Reshaping a minibinder against a gamma-butyrobetaine hydroxylase-like domain

The surface this binder covers is part strand, part loop. The strands offer a tyrosine, a valine and an isoleucine to pack against, the neighboring loops expose backbone groups for hydrogen bonding, and charged side chains dot the rim. It belongs to a gamma-butyrobetaine hydroxylase-like N-terminal domain-containing protein from an Acidobacteriota bacterium.

Target sequence: MKPARIEIFPSGELGIVWEDGHESFYPGKDLRCQCRCALCVDEATGRKILDDARVPGDVRPARADPVGNYGINIAFSDGHSTGIYANRWLREHCPCGGPH

Starting minibinder, 93 residues: SRFERIHREMAHNFFLLMEVIVEEMPPDPEEDLEDVHNSIEKNMVRAMREEGRRRGMSRRDIEREIEKHKKRMKKVKKEAKRELRRKLRERRQ

Co-folded model of the target and the binder:
Amino acid sequence: MKPARIEIFPSGELGIVWEDGHESFYPGKDLRCQCRCALCVDEATGRKILDDARVPGDVRPARADPVGNYGINIAFSDGHSTGIYANRWLREHCPCGGPH
Amino acid sequence: SRFERIHREMAHNFFLLMEVIVEEMPPDPEEDLEDVHNSIEKNMVRAMREEGRRRGMSRRDIEREIEKHKKRMKKVKKEAKRELRRKLRERRQ
């Protein structure tokens, strides 16, 4: 469940190696468009504020920092630096298409 | 201000992860919340330094803003600890 290693690839993907050895690779734009911070989602209504069409197509993770044992703070090349992604959410949304 | 926005985002993130702690019911949820707080504060400080440099602020003014918001995050931590205790009590049979 917890990340053992986090890498940012030249491809613009975020890579996670999990403690159980599973590997996940997340395209940067997909992560950026799924940010649930208060700038991207209205806290009062739960409605998405972020317009995916306005996110640059070449957006990529610039930095990824663990937050305790519970999440990862990801800063993006478009200047958005406050996004938080729970470890549980990342594992459940691994793009590999397999069960998690 | 942009610093106020960064603070609000980091406080939001802190409560989001507090909810995950409640859901997982770890052995020491208050210690886990403290670790999350310390990570969030470190990330907030970094984001504020980057923003201040981008805006051409002096180092002194940047550090003043950071100290102001670190004090505010201590109050957020106290509130989150109370909410954590309340939510964990509600989950007991």

Two binder helices meet this surface. Helix 1 runs from the target's loop residues L39, E43 and T82, across I84, to Y70 and R88. Helix 2 returns from the target's Y70 past V67 and N73 to D65 and R63.

All structures and effects described here come from computation, and none from experiment. Each round makes substitutions in the running best binder, and they carry forward only if the new design comes out ahead.

1. N to Q at position 13, R to L at position 46 and E to L at position 50 leave the design far behind the start in the prediction. Binder N13 had hydrogen bonded to the backbone of target T82, while binder R46 and E50 formed salt bridges with target D65 and R63. Leucine cannot make such bridges, and glutamine may overreach, but the variant cannot be placed reliably on the target, so the cause stays uncertain.

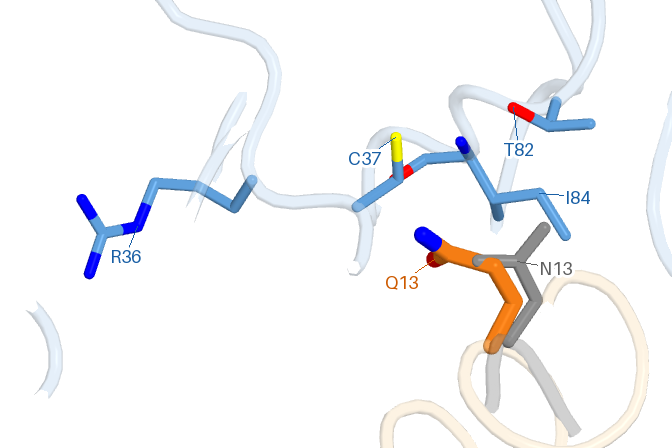
N to Q at binder position 13, with the old side chain gray, the new one orange, and target R36, C37, T82 and I84 blue. Throughout, dashed lines are the polar contacts of just the one model drawn; the text goes by what most predictions agree on, which may be fewer bonds.

2. With R to D at position 5 and D to W at position 32, the prediction puts the design far behind. Binder R5 had rested against target L39, and binder D32 had hydrogen bonded to target Y70. Tryptophan is bulky and cannot accept that bond, and aspartate has little chain to offer a leucine. Either could matter, though there is no trustworthy bound model to inspect.

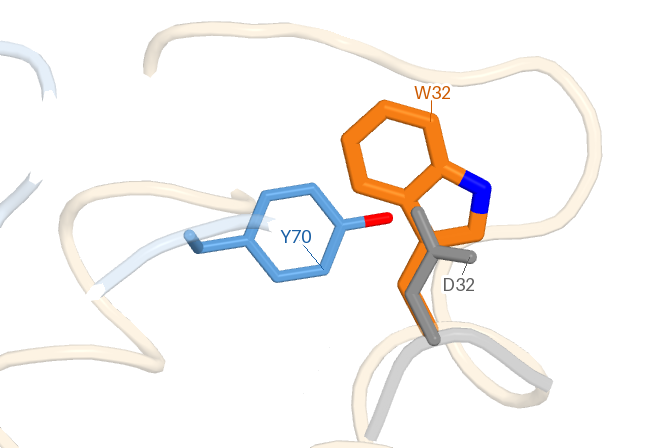
D to W at binder position 32, beside target Y70.

3. Late in helix 1, E to V at position 23 and E to K at position 24 come out behind in the prediction. Binder K24 still lies against target Y70, but V23 gives up a salt bridge to target R88. Farther off, binder E9 loses contacts with the target's C37 to L39 loop. Removing negative charge near an arginine is a plausible cost.

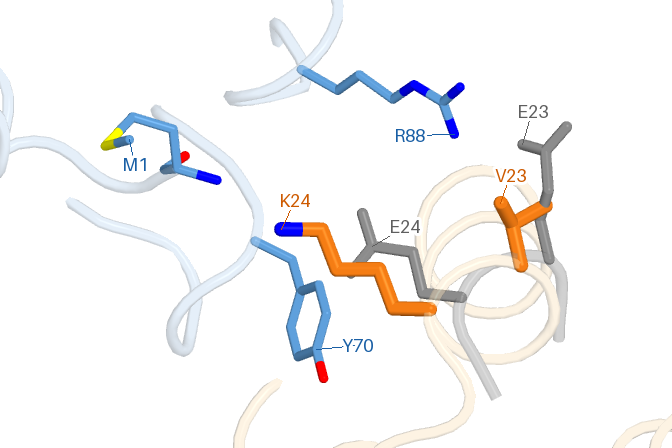
E to V at position 23 and E to K at position 24, with target Y70 and R88.

4. S to D at position 39 and E to D at position 50 come out ahead in the prediction and enter the running best. Like the serine, binder D39 touches target V67 and hydrogen bonds to the backbone of target G68. The shorter D50 loses the bridge to target R63. These contacts do not explain the gain, but that bridge appears dispensable.

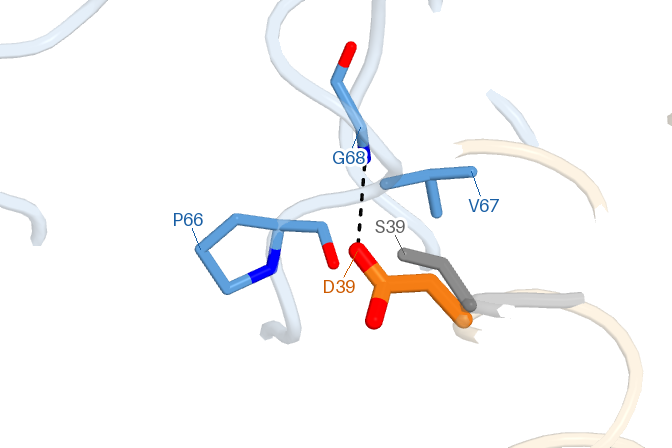
S to D at binder position 39, with target P66, V67 and G68.

5. This round combines M to R at position 10, E to Q at position 23 and E to R at position 24, and falls behind in the prediction. Binder R10 only grazes target T82, where methionine had packed. Binder Q23 drops the bridge to target R88, and R24 brings a positive charge near it. As in round 3, a less acidic helix end may suit this rim poorly.

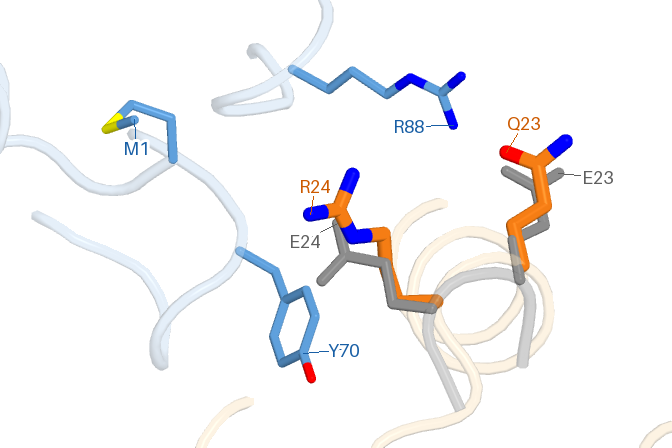
E to Q at position 23 and E to R at position 24, near target Y70 and R88.

6. M to I at position 10 and D to E at position 39 land far behind in the prediction. Binder I10 loses steady contact with target T82. Binder E39 keeps target V67 but loses the backbone bond to target G68, and the bond from binder N43 to target N73 also goes. Glutamate may be too long for a bond that serine and aspartate both make, though position 10 could share the blame.

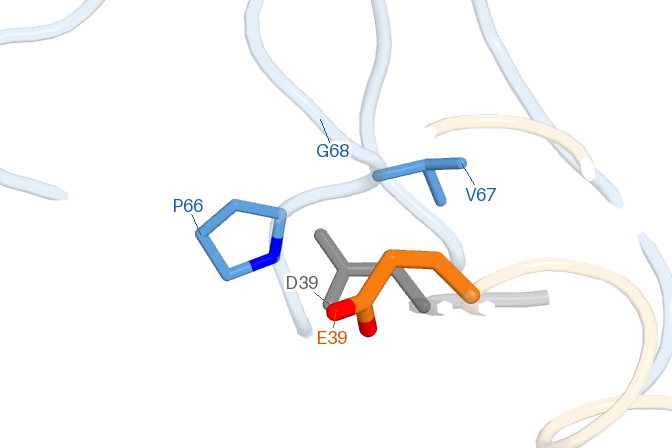
D to E at binder position 39, with target P66, V67 and G68.

7. R to Q at position 5 and L to M at position 16 move the design ahead in the prediction, and both are kept. Binder Q5 has less contact with target L39 than arginine did. Binder M16 sits on target I84, as leucine did, and binder I40 now joins it. Flexible methionine may let the helices settle around this hydrophobic spot, although its effect is not isolated.

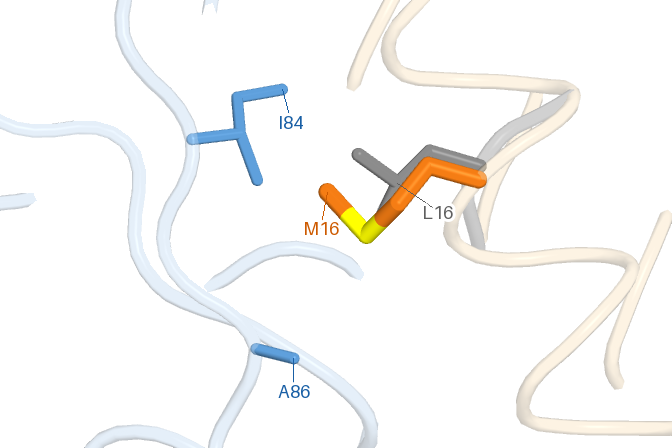
L to M at binder position 16, with target I84 and A86.

8. Q to R at position 5 and H to M at position 12 come out level in the prediction, so neither stays. Binder R5 regains target L39. Binder M12 lies against target A38 and E43 without histidine's hydrogen bond to the latter, while binder R8 picks up a salt bridge to that glutamate. The gains and the loss may cancel.

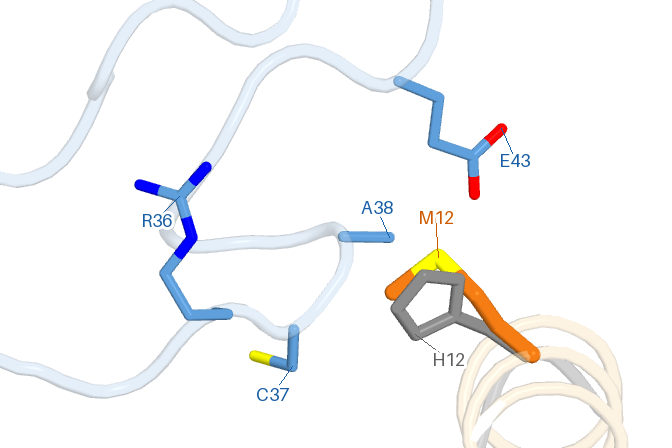
H to M at binder position 12, with target C37, A38 and E43.

9. V to E at position 20, E to Q at position 24 and N to V at position 43 come out ahead in the prediction, giving a new running best. Where valine touched target Y70, binder E20 lies along target A86 and R88, taking over the salt bridge from binder E23. Binder Q24 stays on target Y70, and V43 touches target N73 without asparagine's hydrogen bond. Position 20 may be a better seat for the acid, since it both packs and pairs charges there.

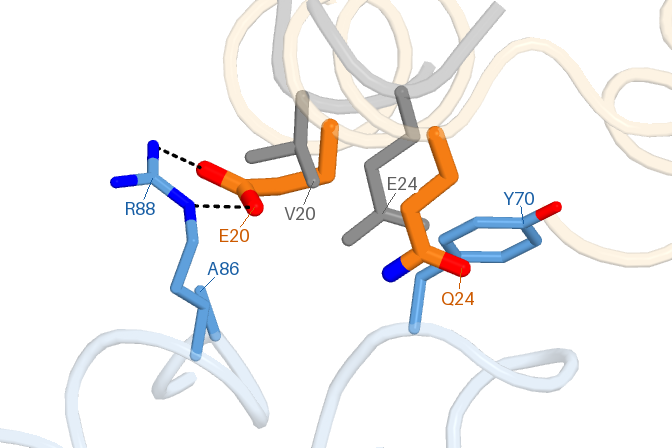
V to E at position 20 and E to Q at position 24, with target Y70, A86 and R88.

10. After I to Y at position 21 and Q to F at position 24, the design comes out behind in the prediction. Both new rings contact target Y70, as the side chains they replace already did. Crowding around that tyrosine is possible, but the contacts show no clear cause.

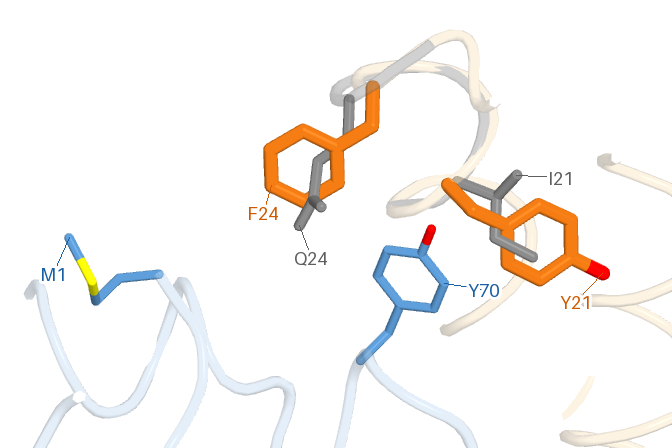
I to Y at position 21 and Q to F at position 24, around target Y70.

11. R to L at position 2 and D to L at position 35 leave the prediction about even and are dropped. Binder position 2 loses a faint touch on target L39, and position 35 merely brushes target G68 with either side chain. Both probably sit too far out for leucine to bury much surface.

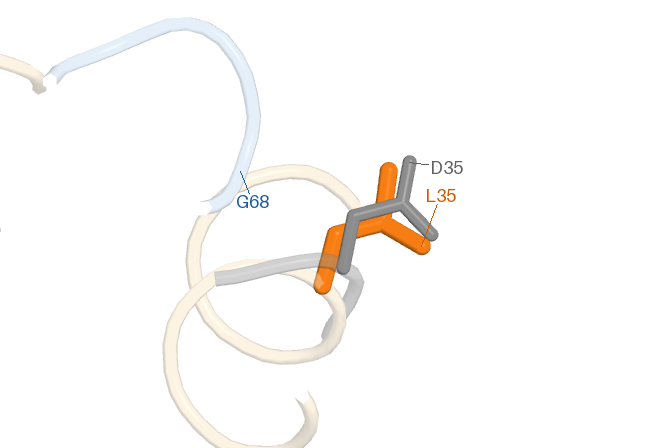
D to L at binder position 35, near target G68.

12. Pairing E to N at position 20 with V to Y at position 43 gives a near tie in the prediction, and the running best stands. Binder N20 loses the bridge to target R88, which binder E23 resumes. Binder Y43 spreads over target D65, P66, V67 and N73 and hydrogen bonds to the proline's backbone. That broader footprint may just offset the loss at position 20.

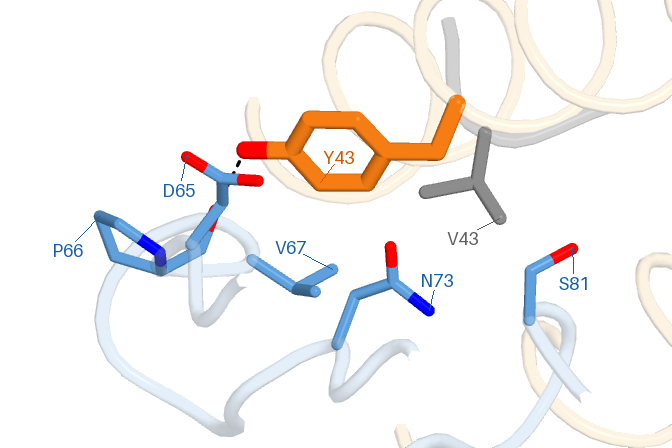
V to Y at binder position 43, with target D65, P66, V67 and N73.

13. R to L at position 8 and E to D at position 9 finish level in the prediction and are not kept. Binder L8 gives up a marginal contact with target E43. Binder D9 keeps glutamate's hydrogen bond to target T82, leaves target L39 and bonds to the backbone of target A38. Shortening this acid seems only to rearrange its contacts.

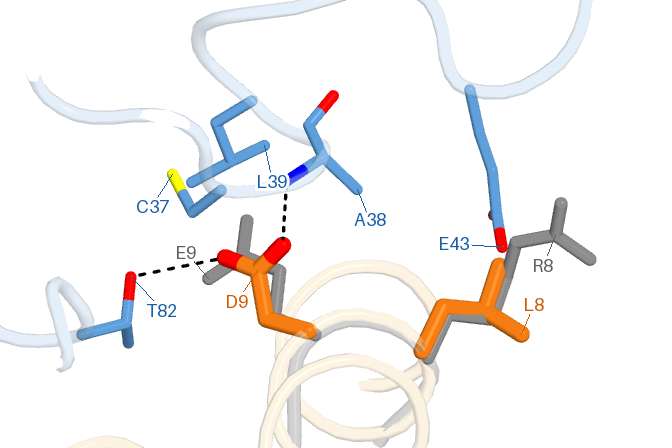
R to L at position 8 and E to D at position 9, with target A38, L39, E43 and T82.

14. Q to I at position 5, R to Y at position 8 and Q to F at position 24 draw level in the prediction, leaving the running best unchanged. Binder I5 rests on target L39, Y8 only skims target E43, and F24 stays against target Y70. Phenylalanine seems tolerable here, which hints that round 10 suffered from binder Y21 or from the two rings together.

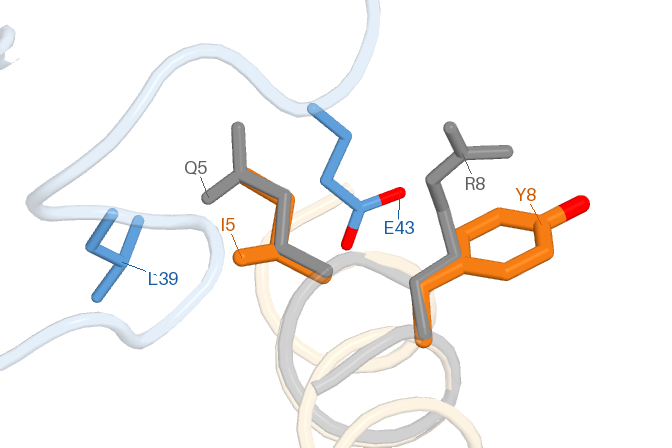
Q to I at position 5 and R to Y at position 8, with target L39 and E43.

15. E to A at position 9 and V to A at position 43 come out far ahead in the prediction, and both carry forward. Binder A9 keeps only its packing against target T82, shedding a hydrogen bond and contacts with target A38 and L39. Binder A43 still touches target N73, while binder R46 gains a hydrogen bond to that asparagine and packs against target D65. Burying an acid means stripping away its water, which may have cost more than the glutamate's contacts repaid. The smaller A43 may also make room for its neighbor R46.

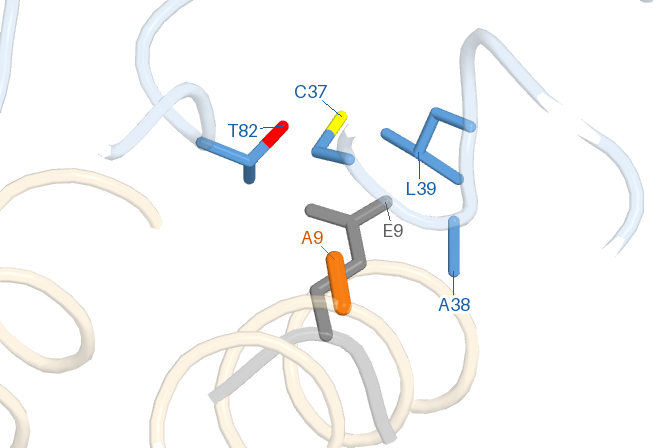
E to A at binder position 9, with target C37, A38, L39 and T82.

16. With R to A at position 8 and E to D at position 23, the design comes out about even in the prediction and is set aside. Binder R8 by now forms a salt bridge with target E43, which alanine loses. Binder H12 hydrogen bonds to that glutamate instead, and binder D23 bridges to target R88. These rim pairings appear to be exchangeable.

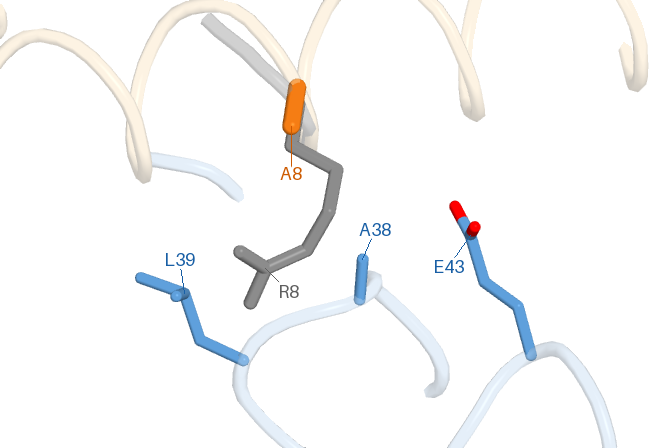
R to A at binder position 8, with target A38, L39 and E43.

17. A to E at position 9 and D to N at position 39 put the design far behind in the prediction. Binder E9 recovers its contacts with target A38, L39 and T82, but binder A43 leaves target N73, and binder R46 loses what it gained in round 15. Binder N39 makes the same contacts as aspartate. Together with round 15, this suggests that an acid at position 9 disturbs how the whole binder sits, although the lost charge at position 39 may contribute.

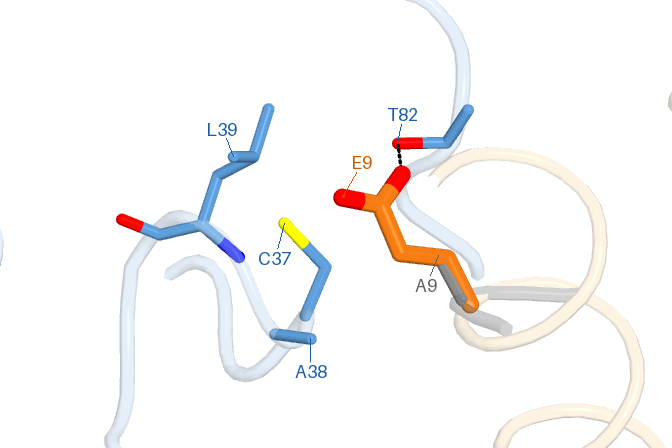
A to E at binder position 9, with target C37, A38, L39 and T82.

The best design overall is the one from round 15, which comes out far ahead of the start in the prediction and has a confidently modelled interface. It differs from the starting binder by carrying Q5, A9, M16, E20, Q24, D39, A43 and D50.

Final sequence: SRFEQIHRAMAHNFFMLMEEIVEQMPPDPEEDLEDVHNDIEKAMVRAMRDEGRRRGMSRRDIEREIEKHKKRMKKVKKEAKRELRRKLRERRQ

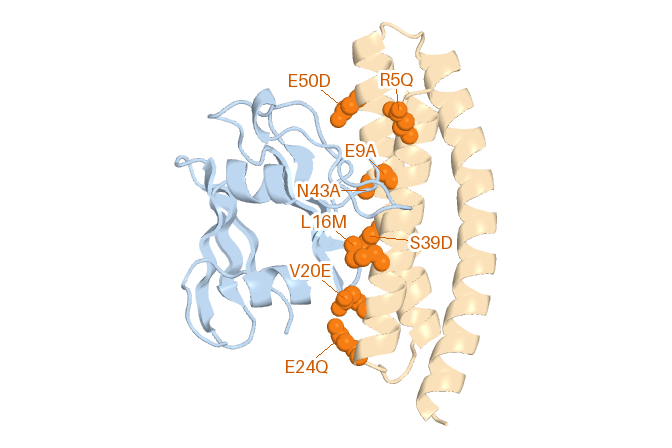
The whole final complex, with the target pale blue, the binder pale orange and the side chains that differ from the start as orange spheres.

So what does this target want? The predictions favor a hydrophobic center, with binder M16, L17 and I40 covering the patch around target V67 and I84. Binder I21, Q24 and V36 surround target Y70, and binder D32 hydrogen bonds to it. At target T82, the favored arrangement is a small, uncharged residue at position 9, methionine at 10 and an asparagine at 13 that bonds to the backbone.

Around that center, the predictions favor an acid facing target R88, supplied by position 20 in the best design, and aspartate at 39 for the backbone of target G68. Arginine at 46 serves target D65 and N73, with alanine nearby at 43. Binder positions 2, 5, 8 and 35 look more forgiving.

The predictions argue against an acid at position 9, glutamate at 39, paired aromatic rings at 21 and 24, and a shift toward positive charge near target R88. Each of these was tested alongside other substitutions or as a combination, so the preferences at single positions remain inferences.